The target is a protein from Nostocales cyanobacteria that contains a domain resembling the Rubisco small subunit, and the sequence here may be just that domain. The site is a mostly hydrophobic patch where a helix meets a beta sheet, and the binder is a nanobody.

Target: MLSQGYRIGLEHVDARRFRTGSWASCATVQTQDEKEAIAALSACLSEHNNEYVRLFGIDPSAERRVLETIIQRPES

Starting nanobody: DVQLQESGGGLVQAGGSLRLSCAASGSTTVFLERGWWRQAPGKEREFVARIDNDGNTNLADSVKGRFTISIDSAENTLALQMNRLKPEDTAVYYCFAILFRDYWGQGTQVTVSS

Predicted structure:
């Protein structure tokens, strides 16, 4: 992601709104600094510890999301 | 400063089994994808297996039915179960993981004797 120049997107949603796809932004990170990107990820996971959290890249050349995946799911 | 550490390599007779493990340490242990590549002497590095966060797996045709990739959720360690090993499986096996960039281990030697 970073070596390709992608911006990093982080979104969260609780279990109720997950069914409607109503994701909210945690952060958008435009950086080549791995430590800064990991810090944003850790903050989002901690602040939304019982929610879905997804991570994706934003390809500046195509202005589209890439490598989108859910990295945290709420328990039960 | 994410580091990957392979373990479980060694010498085994043909037809035998080995289990490789890969532990992640450092600033994060959350990844989008993890897996294994291998490199035999004088050959190019070869894909072996990958697994994503949803548990979807993909294995190279040369190892399907013999190798199994998994994640131990309790220890958050990546594993490669290698059964019915052949001399042609002899290689250095590298763990890889993908998050904001690609991370690679230093490799562990697997040697299969006839």
């Amino acid at each position: 992601m970073l070596s390709q120049g992608y911006r990093i997107g982080l979104e969260h949603v609780d279990a109720r709104r997950f069914r409607t796809g109503s994701w909210a932004s945690c952060a958008t990170v435009q950086t080549q600094d791995e430590k800064e990107a990991i810090a944003a990820l850790s903050a989002c996971l901690s602040e939304h510890n019982n929610e879905y959290v997804r991570l994706f890249g934003i390809d500046p050349s195509a202005e589209r999301r890439v490598l989108e995946t859910i990295i945290q799911r709420p328990e039960s | 400063d994410v580091q990957l550490q392979e373990s479980g390599g060694g010498l085994v007779q043909a037809g035998g089994s080995l289990r490789l493990s890969c532990a992640a340490s450092g600033s994060t242990t959350v990844f989008l994808e993890r897996g294994w590549w291998r490199q035999a002497p004088g050959k190019e590095r070869e894909f072996v297996a990958r697994i994503d966060n949803d548990g979807n797996t993909n294995l190279a045709d040369s190892v399907k039915g013999r190798f199994t990739i998994s994640i131990d959720s309790a220890e958050n360690t990546l594993a490669l179960q290698m059964n019915r090993l052949k001399p042609e499986d002899t290689a250095v096996y590298y763990c890889f993981a993908i998050l904001f960039r690609d991370y690679w281990g230093q490799g562990t030697q697997v040697t299969v004797s006839s």

Residues are numbered sequentially along each chain, with no antibody numbering scheme. Every structure and every change in binding described here is computed, not measured.

The target's helix contributes E34, A37, I38, L41, S42 and L45, its strands contribute I8, L55 and T69 through I71, and its N-terminus adds M1 and L2. Mutations are always in the nanobody, and each design is compared with the current lead, initially the starting sequence.

## Design 1

The mutations are L32→V in CDR1 and L99→K, R101→P and Y103→F in CDR3. L32 rests on the target's L55 and T69, and L99 on L41. R101 forms a salt bridge with the target's E34, while Y103 hydrogen-bonds to and packs against it.

This design comes out far behind in the prediction, with no reliable pose. It removes both polar links to E34 and puts a charge beside a leucine. Either could be costly, but their effects can't be separated.

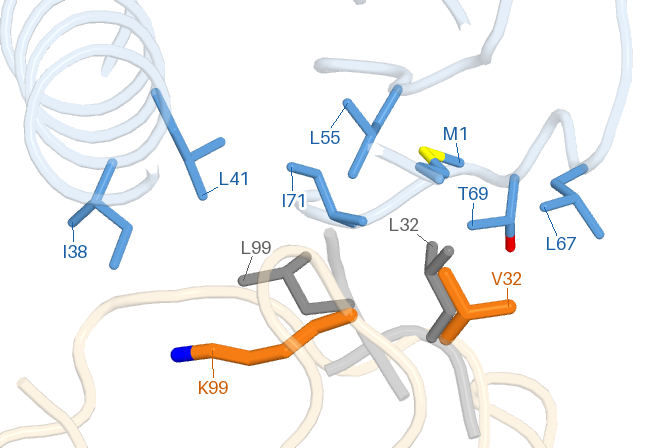
L32→V and L99→K are overlaid on the earlier pose near target L41, L55 and T69, with old side chains gray, new ones orange and target residues blue. Only one of the repeated predictions is pictured each time, with dashes for its possible hydrogen bonds; the discussion ignores those that don't recur across predictions.

## Design 2

Next are S27→L, N53→I, R101→K and Y103→D. S27 in CDR1 contacts the target's I38, N53 in CDR2 only grazes T69, I70 and I71, and R101 and Y103 hold E34.

The calculation rates this about level, so the lead is unchanged. L27 still meets I38, I53 packs on I71, and K101 preserves the salt bridge. However, the nanobody's D103 and D1 both sit near the like-charged E34. Better packing may be offsetting repulsion.

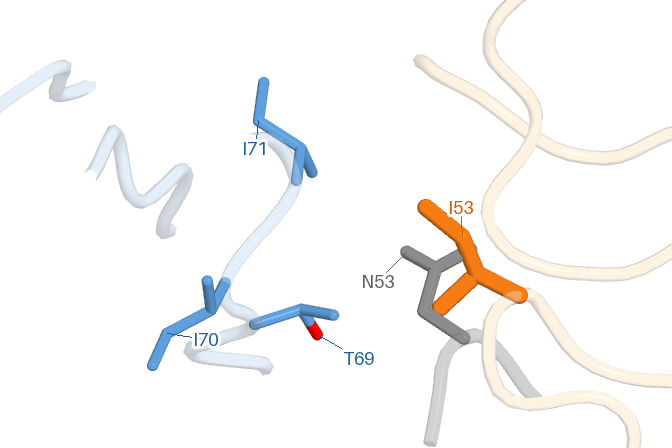
N53→I is shown beside target T69, I70 and I71.

## Design 3

This design combines V30→L, L99→M, R101→G and Y103→L. V30 in CDR1 lies against the target's I71, L99 against L41, and the other two bond to E34.

It is strongly disfavored by the calculation and yields no dependable pose. Glycine and leucine side chains can't replace the bonds to E34, which is one plausible cause among several.

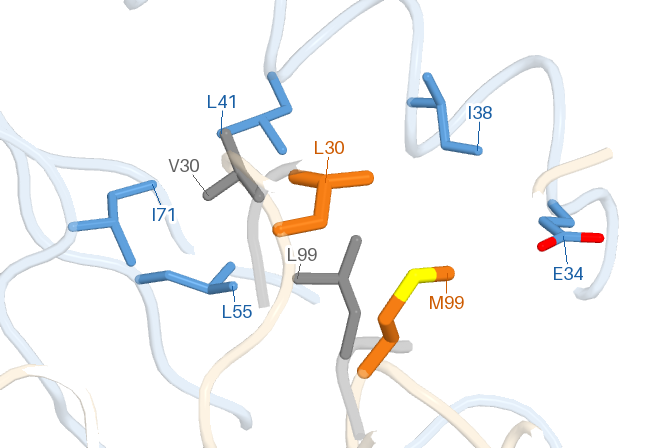
V30→L and L99→M are overlaid on the earlier pose near target L41, L55 and I71.

## Design 4

Here S27→L and T28→Q alter two CDR1 residues touching the target's I38, while R101→H and Y103→R alter the partners of E34.

The prediction puts the combination far behind, and its placement is uncertain. Histidine is shorter than arginine and mostly neutral, so the salt bridge may be lost. If so, adding a positive charge at 103 is no rescue in this combination.

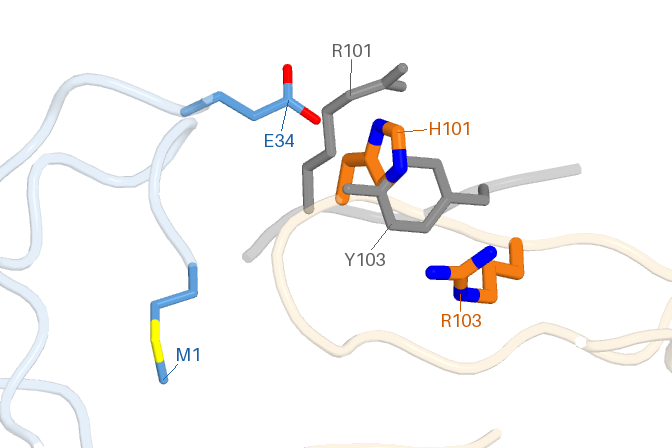
R101→H and Y103→R are shown with target M1 and E34.

## Design 5

G26→M adds a side chain at a CDR1 position with no consistent target contact.

The result is essentially a tie in the prediction, and the mutation isn't kept. M26 reaches the target's L41 and N53 gains a hydrogen bond to the I70 backbone, but T28 stops packing on I38 and Y103 on E34. The nanobody seems to trade one set of contacts for another.

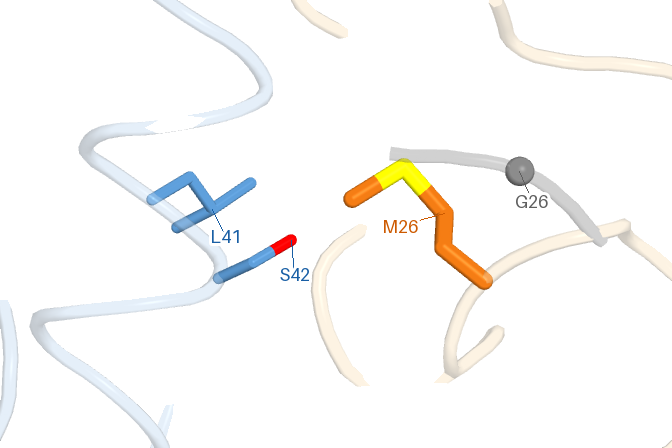
G26→M is shown near target L41 and S42, with the old binder overlaid on the new pose.

## Design 6

The mutations are T28→V, L32→Y, L99→M and F100→I. The first three positions touch the target's I38, L55 and T69, and L41, respectively. F100 in CDR3 nestles among L2, I8, A37, I38, L41 and L55, and its backbone hydrogen-bonds to those of M1 and L2.

This one comes out behind in the prediction, without a trustworthy pose. Replacing so well-enclosed a ring is a natural suspect, though this design alone can't establish that.

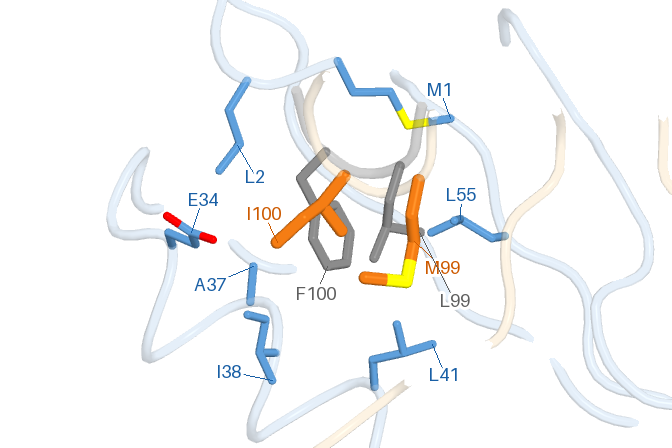
F100→I and L99→M are shown with target L2, A37, I38, L41 and L55.

## Design 7

F100→M changes only the residue in that hydrophobic pocket between the target's helix, sheet and N-terminus.

The calculation disfavors it and finds no convincing pose. Methionine is hydrophobic too, but its slim, flexible chain probably fills the space less well than a rigid ring.

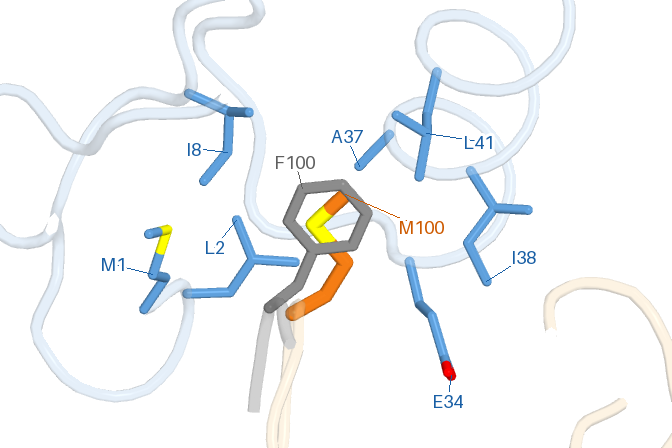
F100→M is shown among target L2, I8, A37, I38 and L41.

## Design 8

F100→I now appears by itself, replacing the ring that touches the target's L2, I8 and helix face.

It falls behind in the prediction, again with uncertain placement, so this mutation could account for the loss in design 6. Isoleucine is shorter and branches near the backbone, and likely leaves the deeper part of the pocket empty.

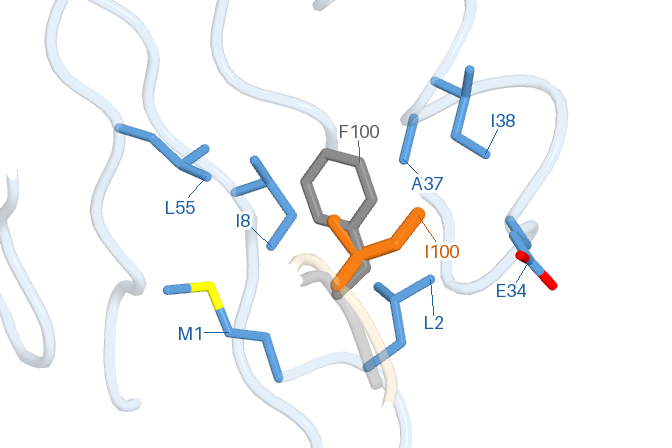
F100→I is shown among target L2, I8, A37, I38 and L55.

## Design 9

T28→I, V30→A, L99→Y and Y103→M change residues that contact the target's I38, I71, L41 and E34, respectively.

The calculation disfavors this set by a wide margin, and no reliable pose emerges. Alanine offers less surface to I71, tyrosine may crowd L41, and methionine lacks the hydroxyl that bonded to E34. None can be singled out.

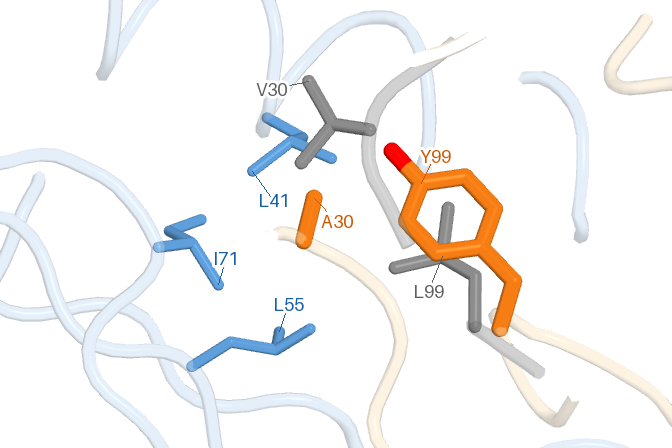
L99→Y and V30→A are shown with target L41, L55 and I71.

## Design 10

F100→Y adds one hydroxyl to the ring enclosed by the target's L2, I8, A37 and their neighbors.

The design lands far behind in the prediction, with no pose to trust. The pocket probably has neither room nor a good partner for a polar tip, so being aromatic isn't enough.

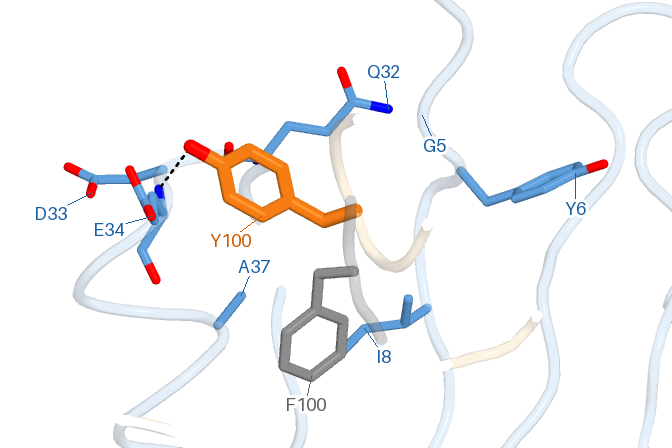
F100→Y is shown with target G5, Y6, I8, E34 and A37.

## Design 11

N53→H changes the CDR2 residue that brushes the target's strand from T69 to I71.

This design is favored by the calculation and becomes the current lead. H53 packs on I71 and hydrogen-bonds to its backbone, and the nanobody's L32 now reaches I71 too. Histidine likely suits this strand because it offers both a flat packing surface and a partner for exposed backbone groups.

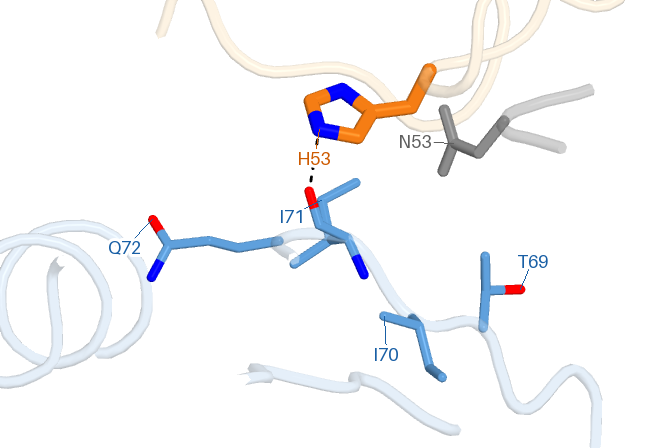
N53→H is shown beside target T69, I70, I71 and Q72.

## Design 12

Y103→G removes the side chain that leans on and hydrogen-bonds to the target's E34.

Against the new lead it comes out far behind in the prediction, and the pose is unreliable. Lost contact may matter, but design 2 held level with aspartate here, alongside other mutations. Glycine may therefore also loosen the base of CDR3.

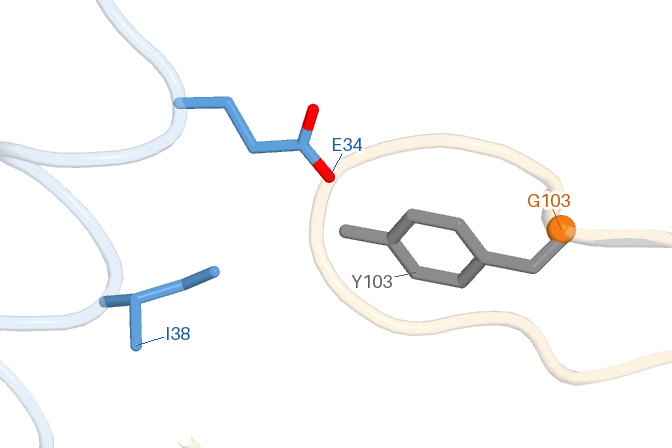
Y103→G is shown with target E34 and I38.

## Design 13

This design carries S27→E, T28→V, F31→L and R101→Y. In the current lead, S27 skims the target's I38 and S42, T28 packs on I38, F31 grazes I71, and R101 pairs with E34.

The combination is disfavored by the calculation. E27 makes a hydrogen bond to S42 involving the backbone, and Y101 packs on L2, S3 and E34. But the salt bridge is gone, V28 and L31 make no lasting contact, and L32 slips off I71. These losses presumably outweigh the gains.

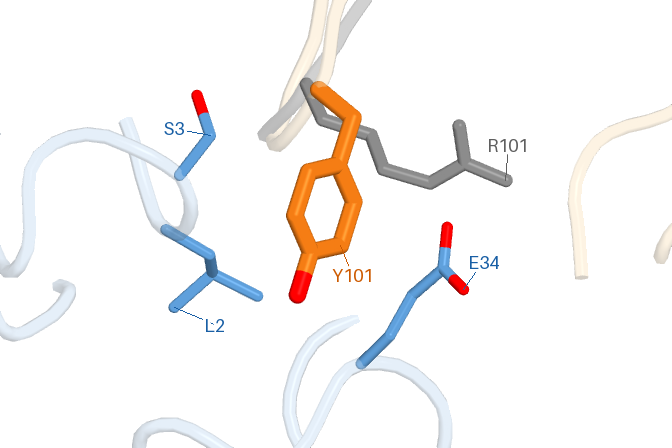
R101→Y is shown with target L2, S3 and E34.

## Design 14

L32→Y enlarges the CDR1 residue lying on the target's L55, T69 and I71.

The prediction places it behind the current lead. Y32 keeps L55 and T69, adds M1 and L67, and hydrogen-bonds to the L67 backbone, while S27 gains a hydrogen bond to S42. It does lose I71, but the contacts don't readily explain the result.

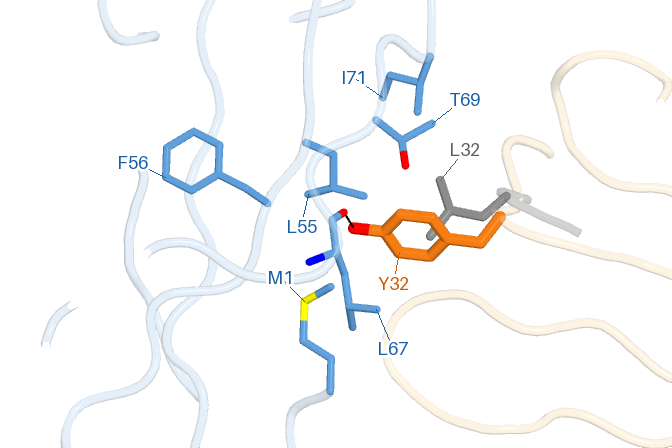
L32→Y is shown with target M1, L55, L67, T69 and I71.

## Design 15

F100→H puts a different ring against the target's L2, I8, A37, I38 and L41.

The calculation strongly disfavors it and can't place it with confidence. Burying histidine's polar nitrogens among hydrocarbon side chains is probably costly, much as with tyrosine's hydroxyl.

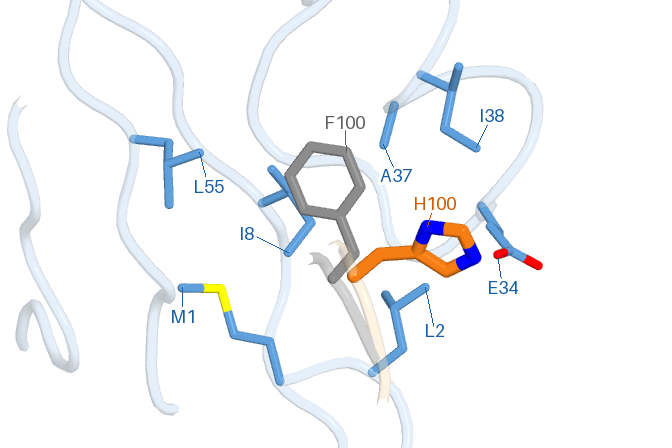
F100→H is overlaid on the earlier pose among target L2, I8, A37, I38 and L55.

## Design 16

The mutations are G26→M, S27→F, F31→Y and H53→I. G26 has no steady contact, S27 skims the target's I38 and S42, and F31 grazes I71. H53 packs on I71 and bonds to its backbone.

This design comes out far ahead in the prediction and becomes the current lead, with all four mutations carried forward. F27 spreads across I38, L41, S42 and L45, M26 covers I38, and I53 packs on T69 and I71. Y31 makes no consistent contact. The histidine's hydrogen bond disappears, as do L32's contact with I71 and the salt bridge from the nanobody's D54 to the target's R73.

Covering the hydrophobic helix face is the likeliest benefit. G26→M was neutral alone and N53→I was part of a tie, which points toward F27, but no design isolates it.

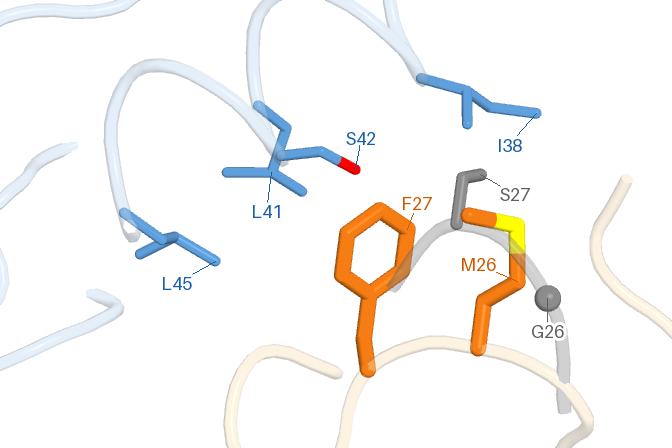
S27→F and G26→M are shown against target I38, L41, S42 and L45, with the old binder overlaid on the new pose.

## Design 17

Here the mutations are V30→I, I53→R, F100→W and R101→Y. V30 touches the target's L45 and I71, I53 lies on T69 and I71, F100 fills the pocket, and R101 pairs with E34.

The set is heavily disfavored by the calculation, with no credible pose. Tryptophan may be too large for the pocket, but the lost salt bridge and the new charge at 53 could also contribute.

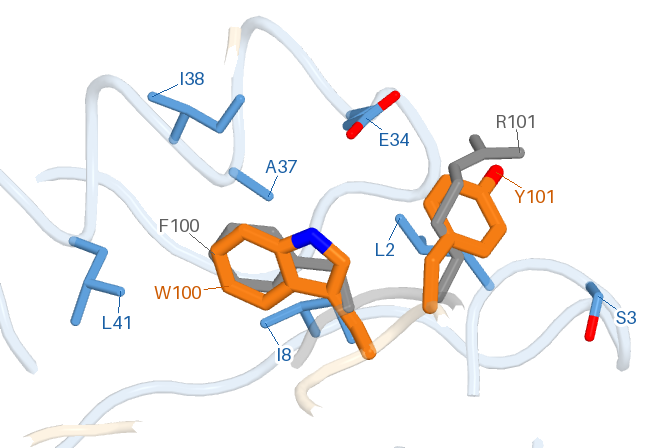
F100→W and R101→Y are shown with target L2, S3, I8, E34, A37, I38 and L41.

## What the target wants

The best overall is design 16, which differs from the start by G26→M, S27→F, F31→Y and N53→I. It comes out far ahead of the start in the prediction, though its modelled interface is only moderately confident.

Final nanobody: DVQLQESGGGLVQAGGSLRLSCAASMFTTVYLERGWWRQAPGKEREFVARIDIDGNTNLADSVKGRFTISIDSAENTLALQMNRLKPEDTAVYYCFAILFRDYWGQGTQVTVSS

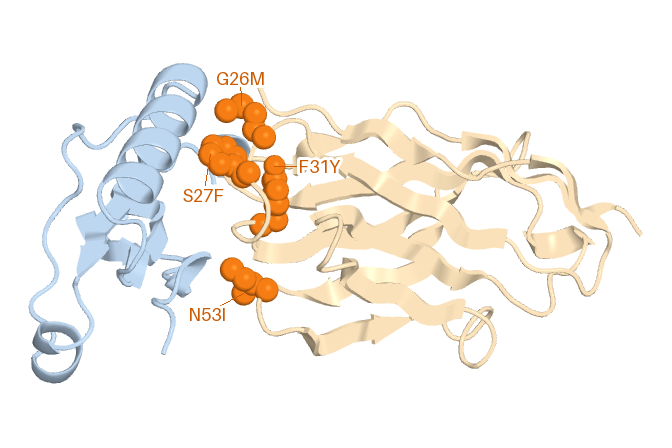
The final complex is shown with the target pale blue, the nanobody pale orange and side chains that differ from the start as orange spheres.

Above all, the predictions favor phenylalanine at nanobody position 100, filling the pocket around the target's L2 and I8. Methionine and isoleucine fall behind there, and polar rings far behind. Around it, they favor hydrophobic coverage: M26 and F27 together on the helix, V30 on L45 and I71, L32 on L55 and T69, and L99 on L41. At 53, they favor a side chain that packs on I71, whether histidine or, in the best combination, isoleucine.

Opposite the target's E34, they favor a long positive side chain at 101, with Y103 beside it. Every design lacking arginine or lysine at 101 falls behind, although each also carries other mutations. The calculation argues against glycine at 103 and tyrosine at 32, the latter showing that extra contacts alone don't ensure better predicted binding.